Computed sequence edits to a nanobody against an S4 domain-containing protein

The target was an S4 domain-containing protein from Tissierellia; the sequence used may be a single domain of it. S4 domains are small folds best known for binding RNA. The binder was a nanobody of 117 residues, numbered here sequentially along the chain rather than by an antibody scheme. Structures and outcomes alike were computed by a structure prediction model: plausible estimates, presumably, but not measurements.

Target sequence: MRLDKFLKVSRIIKRRTVAKDAVVNGFIKLNGNPAKPGSEVKLGDVISFESNRGNSKFVVIGLTQKDEAYVRMANENE
Starting binder sequence: EVQLVESGGGLVQTGGSLRLSCTASGSLSNIFLMGWYRQVPGTQYELVAGINSDGVTNYEDSVKGRFTISRDNAKNTLYLQMNSLKPEDTGMYYCAGLEYGRTGESWGQGTQVTVSS

In silico complex, binder last:
């Protein structure tokens, strides 16, 4: 699934245009690396909004509506 | 959810300046990404400028060198300094923010900017 779509369907970001802008502008990392709106999201991937002051990190645990959830919050050591 | 309130919009002539403010109901330290969006009704939102909690900024190409995004953590306020305004900058300007530990961005109600020729 495209990263920009995943951000919307997981509700990390409500609007797909906002999700695309956040990725294009370098505010989102995928597995610690710069990402593209079309980057493929896989189970176990870490999506992060990293800064020196703190992080929001999400672990991908689902890719479909059949899964219990799309993401969980990352632990402090992840 | 943080509440965001924009102000500072108005009518200005081409070449003029405006400073937009976005006041948050809580500490900006809880918001890892903020930005300004603009829209002419019936069109899609356009990102104008973004800033993360480290102060790293990004700008849409058409506003680079004219607009400056900044924030004052003591006042819980995000700013957009808009200089050398053009009629193409006319639109409703919205503040948006993403809070730590939450999903879904928060939006303000918008402030109108109108640039006359």
């Amino acid at each position: 699934m495209r990263l920009d779509k995943f951000l919307k369907v997981s509700r990390i970001i409500k609007r797909r245009t906002v999700a695309k802008d956040a990725v294009v502008n370098g505010f989102i990392k995928l597995n610690g690396n710069p990402a593209k709106p079309g980057s493929e999201v896989k189970l176990g991937d870490v999506i992060s909004f990293e800064s020196n002051r703190g992080n929001s990190k999400f672990v991908v645990i689902g890719l479909t509506q059949k899964d219990e959830a799309y993401v969980r919050m990352a632990n402090e050591n992840e | 959810e943080v509440q965001l309130v924009e102000s500072g919009g108005g009518l200005v002539q081409t070449g003029g300046s405006l400073r937009l403010s976005c006041t948050a109901s809580g500490s900006l330290s809880n918001i890892f990404l903020m930005g300004w969006y603009r829209q002419v009704p019936g069109t899609q939102y356009e990102l104008v400028a973004g800033i993360n909690s480290d102060g790293v900024t990004n700008y849409e190409d058409s506003v680079k060198g004219r607009f400056t995004i900044s924030r004052d953590n003591a006042k819980n306020t995000l700013y957009l300094q808009m200089n050398s305004l053009k009629p193409e900058d006319t639109g409703m300007y919205y503040c948006a923010g993403l809070e730590y530990g939450r999903t879904g961005e928060s939006w303000g109600q918008g402030t109108q900017v109108t640039v006359s020729s």

In its modelled pose, the starting design spread its three CDRs and part of its framework over one face of the target. CDR1 placed Phe32 on target Phe49 and Ser56, and Leu33 on target Phe27. In CDR2, Ser53 hydrogen-bonded to target Ser51, the Asp54 side chain to the backbone of target Asn52, and the Asn58 side chain to the backbone of target Asn25. CDR3 ran along the basic target loop from Arg11 to Arg15: Gly104 paired backbone to backbone with Arg11 and Ile12, while Glu105 hydrogen-bonded to Lys14 and Arg15. Tyr100 reached the target strand at Gly54 to Ser56. Framework residues Tyr37, Tyr45, Leu47 and Trp107 lined the edge near target Arg15, Val18 and Asp21. Each variant below was compared with the incumbent, the best-ranked design at that point.

1. The D54G + E105L variant was predicted to bind the target worse, and the incumbent was kept. In CDR2, Asp54 had hydrogen-bonded through its side chain to the backbone of target Asn52; glycine has no side chain with which to do so. In CDR3, Glu105 had lain against target Ile13 and Lys14 and hydrogen-bonded to Lys14 and Arg15. Neither new residue was placed with confidence. A likely reason is that leucine gave up the negative charge facing two basic target residues, though the two edits were not separated.

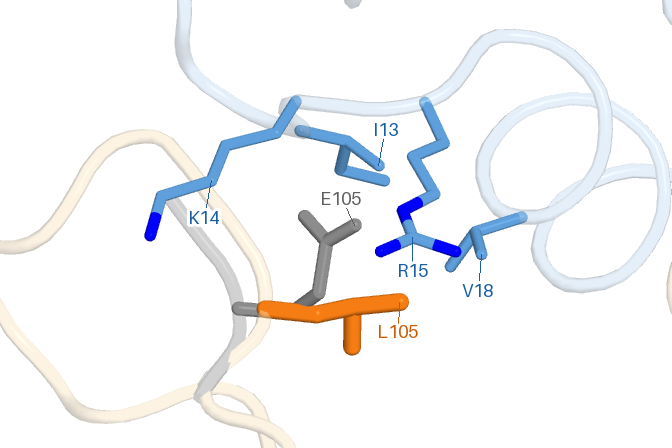
Close-up of E105L laid onto the earlier design's pose, with target residues Ile13, Lys14, Arg15 and Val18; the old side chain is gray, the new one orange and the target blue. Throughout, dashed lines are the polar contacts of just the one model drawn; only those that persist from model to model count as bonds in the text.

2. The V56D + G101D variant was flagged as probably looser than the incumbent, which stayed in place. Val56, in CDR2, had only grazed target Phe27, and Gly101, in CDR3, had made slight contact with target Ser56 and Met73. The model settled on no reliable position for either aspartate. At position 101, a charged side chain beside the apolar Met73 may have been poorly accommodated; which edit cost more is unknown.

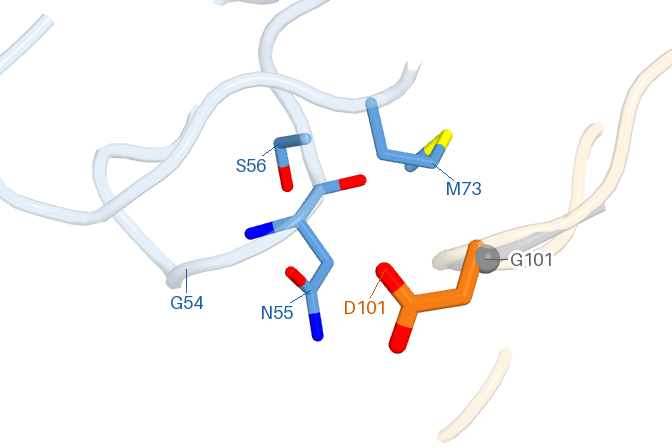
Close-up of G101D, with target residues Gly54, Asn55, Ser56 and Met73.

3. Taken together, L33F + G104S appeared to disfavor binding in the prediction, and the incumbent was unchanged. Leu33, in CDR1, had rested on target Phe27. Gly104, in CDR3, had formed backbone-to-backbone hydrogen bonds with target Arg11 and Ile12. Both replacements were left without a dependable pose. Both were also larger than the residues they replaced, so crowding is a plausible cause, but the contacts do not show which position suffered.

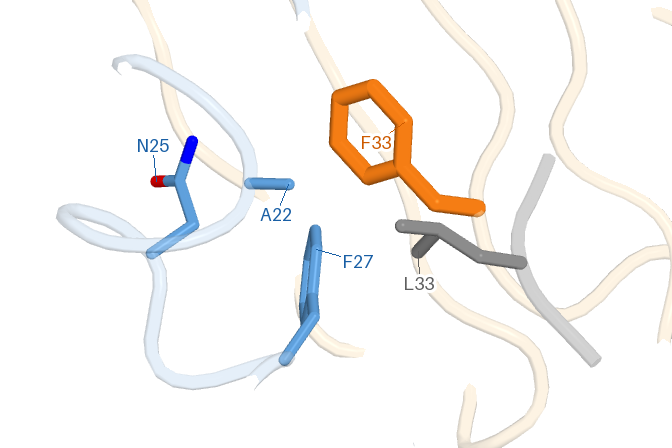
Close-up of L33F, with target residues Ala22, Asn25 and Phe27.

4. In the model, L28I + T103F rendered the binder stickier toward the target, and this variant became the incumbent. Residue 28, in CDR1, had no steady target contact before or after. Residue 103, in CDR3, changed more: Thr103 had touched only target Ile12, whereas Phe103 lay against Arg11, Ile12, Phe58 and Val71. The gain probably came from a large apolar ring covering apolar target side chains, although L28I was not tested apart from it.

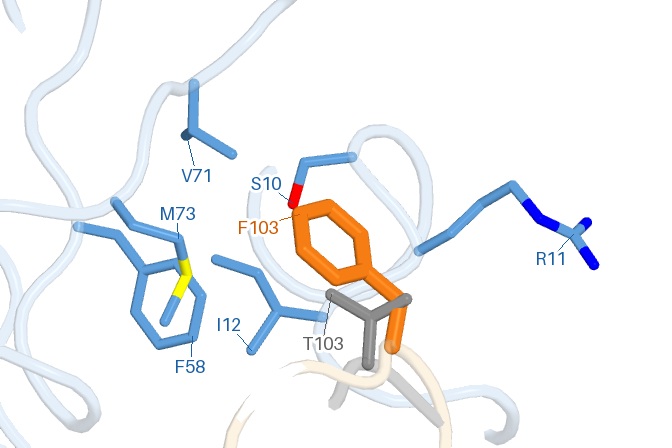
Close-up of T103F, with target residues Ser10, Arg11, Ile12, Phe58, Val71 and Met73.

5. Consider V56R + Y100L. Relative to the incumbent, the predicted affinity of this binder for the target was greatly lowered, and the edits were dropped. Val56 had still only brushed target Phe27. In the incumbent's pose, Tyr100 hydrogen-bonded to target Glu50 and also lay against Arg53, Asn55 and Ser56. The variant's side chains could not be placed reliably. Leucine cannot hydrogen-bond through its side chain, so losing the link to Glu50 may have contributed; the arginine's share was unresolved.

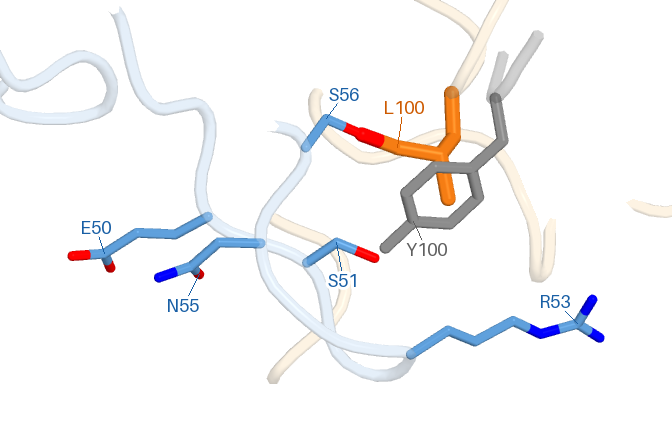
Close-up of Y100L, with target residues Glu50, Ser51, Arg53, Asn55 and Ser56.

6. The N58H + E105G variant was predicted to bind the target far worse, so the incumbent remained. Asn58, in CDR2, had hydrogen-bonded through its side chain to the backbone of target Asn25 and rested on Asn25 and Phe27. Glu105 had kept its hydrogen bonds to Lys14 and Arg15. Confidence in the placement was lost at both sites. As with leucine at 105, glycine removed the acid beside the basic loop, a plausible but unisolated cause.

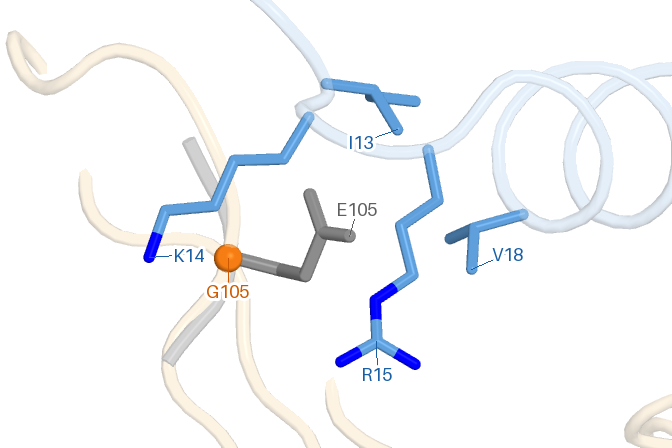
Close-up of E105G laid onto the earlier design's pose, with target residues Ile13, Lys14, Arg15 and Val18.

7. The V56R + N58T variant was flagged as probably tighter than the incumbent, and it took over that role. Both edits lay in CDR2. Arg56 now rested on target Phe27, which Val56 had scarcely reached. Thr58 stayed against Asn25 and Phe27 and hydrogen-bonded to Asn25. Elsewhere, framework Tyr45 lost its hydrogen bond to target Arg15. The longer arginine side chain probably offered more contact with Phe27; threonine's separate effect was not resolved.

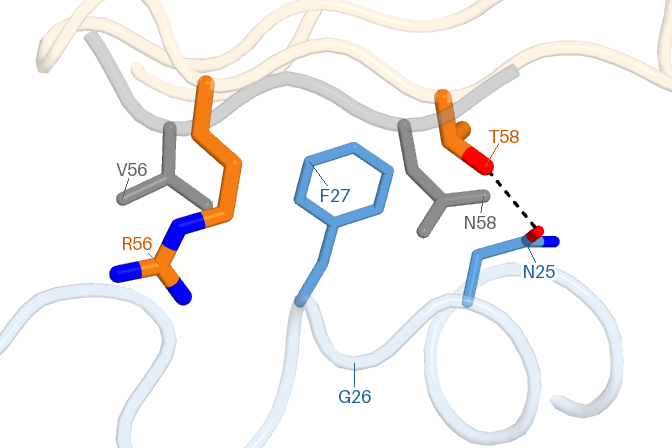
Close-up of V56R and N58T, with target residues Asn25, Gly26 and Phe27.

8. Taken together, T58P + G104Y appeared to disfavor binding strongly in the prediction, and neither edit was carried forward. Thr58 had hydrogen-bonded to target Asn25 and lain against Asn25 and Phe27. Gly104 had paired through its backbone with target Arg11 and Ile12. The model gave no trustworthy placement for the proline or the tyrosine. Proline's side chain cannot make threonine's hydrogen bond, and tyrosine is far bulkier than glycine; either could explain the loss.

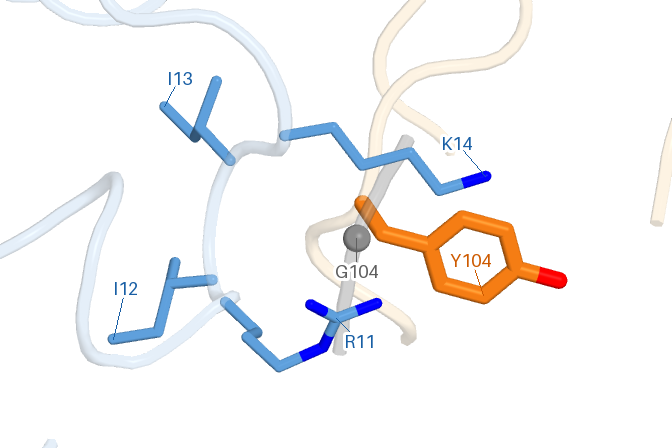
Close-up of G104Y, with target residues Arg11, Ile12, Ile13 and Lys14.

9. In the model, S53L + Y100L + R102K rendered the binder no more or less sticky toward the target, and the incumbent was retained. In CDR2, Ser53 had hydrogen-bonded to target Glu50 through both backbone and side chain; Leu53 instead lay against target Arg53. In CDR3, Leu100 gave up Tyr100's hydrogen bond to Glu50 and rested on Gly54 and Asn55. Residue 102 made only marginal contact either way. Phe32 gained Glu50 and Ser51 but lost Ser56, and Tyr45 regained its hydrogen bond to Arg15. New apolar contacts may have offset the lost polar ones.

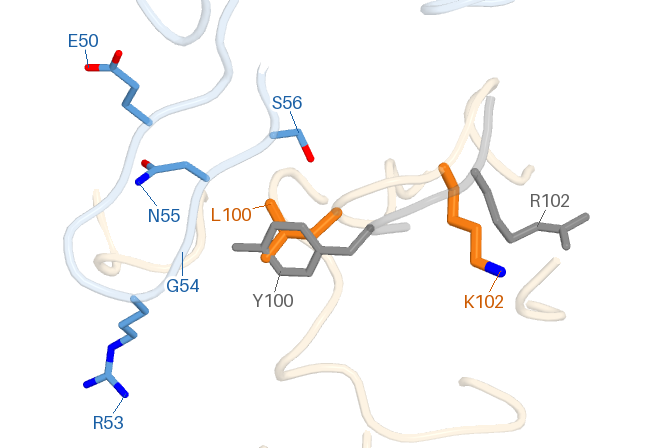
Close-up of Y100L and R102K, with target residues Glu50, Arg53, Gly54, Asn55 and Ser56.

10. Consider Y100N + R102W + E105W. Relative to the incumbent, the predicted affinity of this binder for the target was greatly lowered, and the incumbent stood. All three edits were in CDR3. Tyr100 had hydrogen-bonded to target Glu50, Arg102 had just met Met73, and Glu105 had held Lys14 and Arg15. None of the replacements had a well-defined pose. Tryptophan at 105 again removed the negative charge facing the basic loop, which may account for part of the loss.

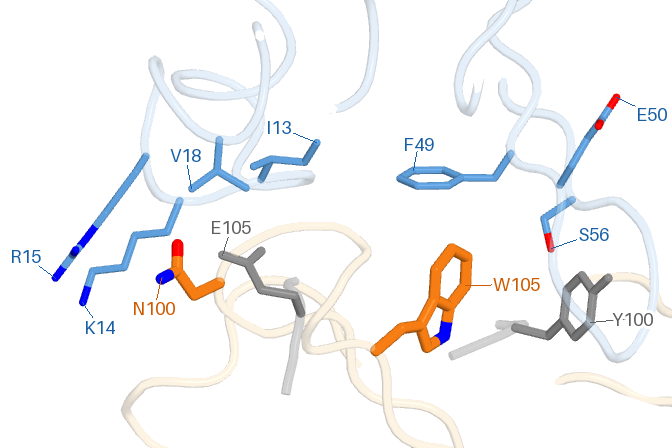
Close-up of Y100N and E105W, with target residues Ile13, Lys14, Arg15, Val18, Phe49, Glu50 and Ser56.

11. The S53L + G55D + Y100L variant was predicted to bind the target better, and it became the incumbent. Leu53 lay against target Arg53 in place of Ser53's hydrogen bonds to Glu50. Leu100 covered Gly54, Asn55 and Ser56 without Tyr100's hydrogen bond. Phe32 picked up Phe27, Glu50 and Ser51 while losing Ser56, and Asp54 no longer sat close to the like-charged Glu50. Residue 55, in CDR2, had no steady target contact before or after. This variant differed from the ninth in carrying G55D and lacking R102K, and the contacts do not explain why it ranked higher.

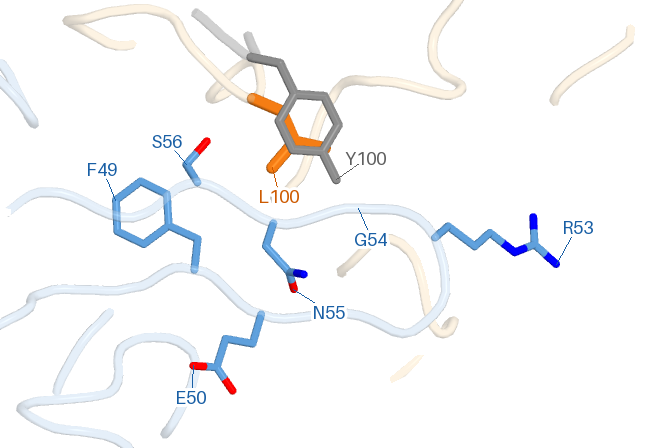
Close-up of Y100L, with target residues Phe49, Glu50, Arg53, Gly54, Asn55 and Ser56.

12. The R56V + L100Y variant was flagged as probably much looser than the incumbent, so Arg56 and Leu100 were kept. Arg56 had hydrogen-bonded through its side chain to the backbone of target Asn25 and rested on Phe27; Val56 only skimmed Phe27. Tyr100 gained a hydrogen bond to the backbone of Asn55, yet Phe32 gave up Phe27, Glu50 and Ser51 for Ser56. Valine's inability to replace arginine's hydrogen bond is one likely contributor.

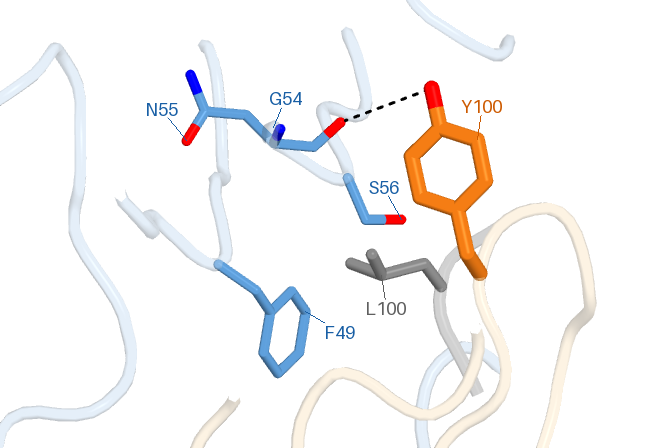
Close-up of L100Y, with target residues Phe49, Gly54, Asn55 and Ser56.

13. Taken together, L53R + L98N appeared to disfavor binding strongly in the prediction, and the incumbent held. Leu53 had lain against target Arg53. Leu98, in CDR3, had covered target Ile13 and Phe49. Neither substitute was confidently positioned. An arginine at binder position 53 would bring positive charge toward target Arg53, while asparagine is a poorer match for apolar Ile13 and Phe49; the two effects cannot be divided.

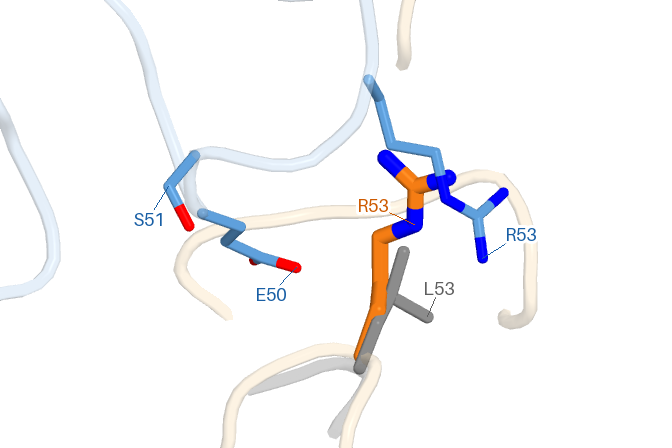
Close-up of L53R, with target residues Glu50, Ser51 and Arg53.

14. In the model, F32Q + L53D rendered the binder far less sticky toward the target, and the incumbent was unchanged. Phe32 had covered target Phe27, Phe49, Glu50 and Ser51; Gln32 only skirted Ser51 and Arg53. Asp53 formed a hydrogen bond to Ser51, and Arg56 gained a salt bridge with Glu50. Meanwhile, Asp54 lost its hydrogen bond to the backbone of Asn52. The new polar contacts apparently did not repay the loss of Phe32's aromatic surface.

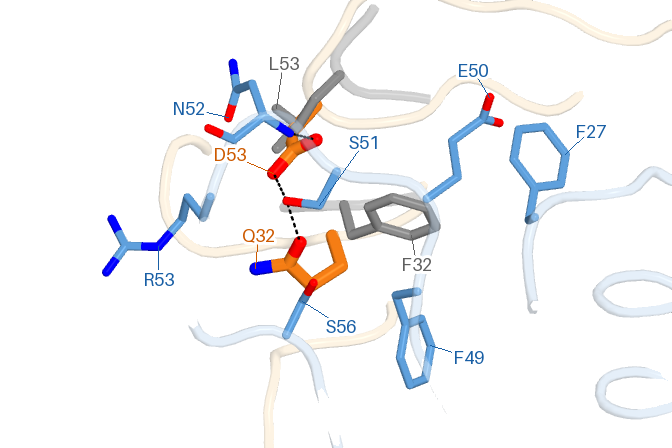
Close-up of F32Q and L53D, with target residues Phe27, Phe49, Glu50, Ser51, Asn52, Arg53 and Ser56.

15. Consider N52D + D54N + F103H. Relative to the incumbent, the predicted affinity of this binder for the target was greatly lowered, and all three edits were set aside. In CDR2, Asn52 had rested on target Phe27, and Asp54 had hydrogen-bonded to the backbone of target Asn52. In CDR3, Phe103 had covered Arg11, Ile12, Phe58 and Val71. The variant offered no secure pose at these sites. Histidine is more polar than phenylalanine and probably suited that apolar patch less well, but the CDR2 edits may also have mattered.

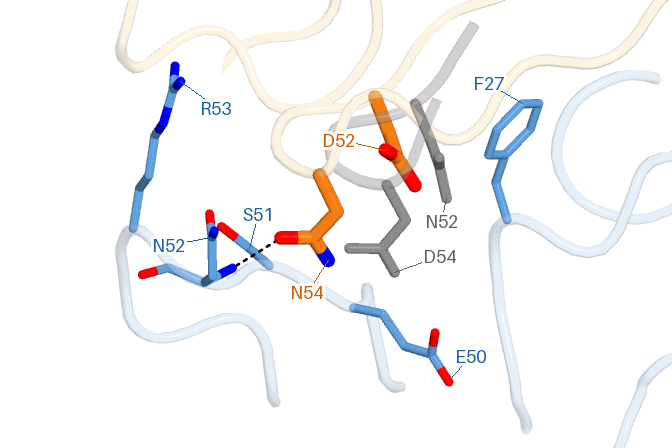
Close-up of N52D and D54N, with target residues Phe27, Glu50, Ser51, Asn52 and Arg53.

16. The L98P + G104P + E105K variant was predicted to bind the target far worse, and the incumbent was kept. Leu98 had lain on target Ile13 and Phe49, Gly104 had paired by backbone with Arg11 and Ile12, and Glu105 had hydrogen-bonded to Lys14 and Arg15. The model could not fix the new side chains in place. Lysine at 105 reversed the charge, setting positive against positive, which probably hurt; the prolines' contributions remain unknown.

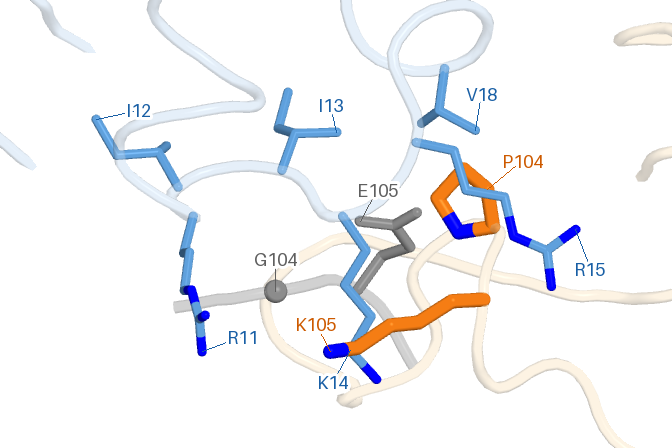
Close-up of G104P and E105K laid onto the earlier design's pose, with target residues Arg11, Ile12, Ile13, Lys14, Arg15 and Val18.

17. The L53A + F103T variant was flagged as probably much looser than the incumbent, which again stayed. Ala53 made a backbone hydrogen bond to target Arg53 where Leu53 had offered side-chain contact. Thr103 kept Ile12 and Phe58 but lost Arg11 and Val71. Leu100 also lost Ser56, while Glu105 gained Ile13. Both edits shortened apolar side chains, and the reduced apolar coverage is the likeliest common cause.

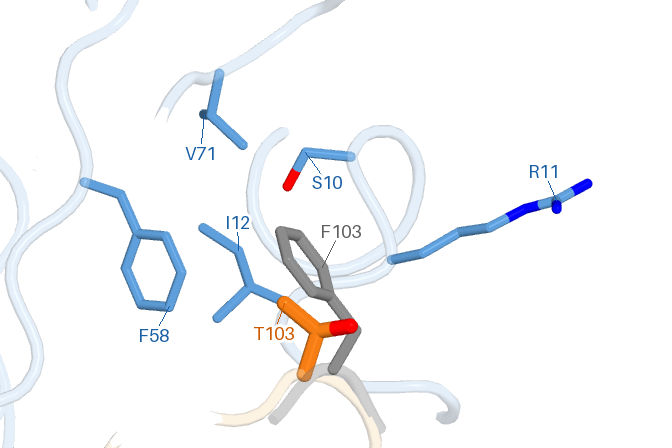
Close-up of F103T, with target residues Ser10, Arg11, Ile12, Phe58 and Val71.

18. Taken together, F32I + L100Y + G101V appeared to disfavor binding strongly in the prediction, and none was adopted. Phe32 had covered target Phe27, Phe49, Glu50 and Ser51; Leu100 had rested on Gly54, Asn55 and Ser56; and Gly101 had made a backbone hydrogen bond to Ser56. All three replacements lacked a reliable placement. Isoleucine kept the apolar character of position 32 but not its aromatic ring, one possible reason among several.

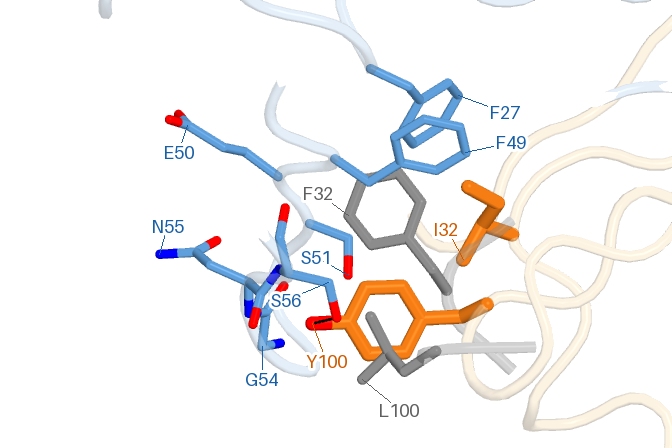
Close-up of F32I and L100Y, with target residues Phe27, Phe49, Glu50, Ser51, Gly54, Asn55 and Ser56.

The overall best design was therefore the eleventh variant. It carried L28I, S53L, G55D, V56R, N58T, Y100L and T103F, and was predicted to bind far better than the starting design.

Final binder sequence: EVQLVESGGGLVQTGGSLRLSCTASGSISNIFLMGWYRQVPGTQYELVAGINLDDRTTYEDSVKGRFTISRDNAKNTLYLQMNSLKPEDTGMYYCAGLELGRFGESWGQGTQVTVSS

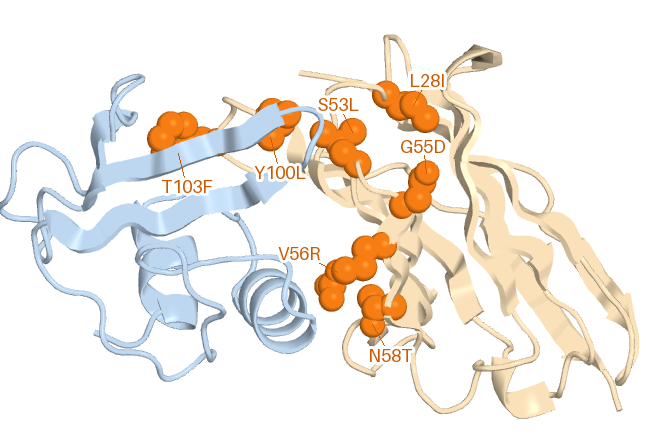
The whole final complex, with the target in pale blue, the binder in pale orange and the side chains that differ from the start as orange spheres.

What this target wants from a binder

The predictions favored matching two kinds of surface. The basic loop at target Lys14 and Arg15 appeared to want an acid: Glu105 was never replaced without a predicted loss, whether by leucine, glycine, tryptophan or lysine, though always alongside other edits. Next to it, Gly104 is best left alone, since serine, tyrosine and proline all accompanied losses.

The apolar patches appeared to want apolar side chains. Phenylalanine at 103 suited target Ile12, Phe58 and Val71, and variants with threonine or histidine there ranked far lower. Phe32 across Phe27 and Phe49, and Leu98 on Ile13 and Phe49, also seem worth keeping, although their replacements were never tested alone.

In CDR2, Arg56 and Thr58 together favored contact with target Asn25 and Phe27, whereas aspartate at 56 and proline at 58 appeared in weaker-ranked variants. Asp54, which bonds to the backbone of target Asn52, is prudent to retain. Leucine at 53 is favored beside target Arg53, with arginine, aspartate and alanine best avoided there.

Position 100 depended on context: leucine accompanied a large loss while Ser53 was present, but belonged to the best design alongside Leu53 and Asp55. The benefit of Asp55 itself remains unexplained. Added side chains at Gly101 are best avoided, with the caution that both were tried only in combination.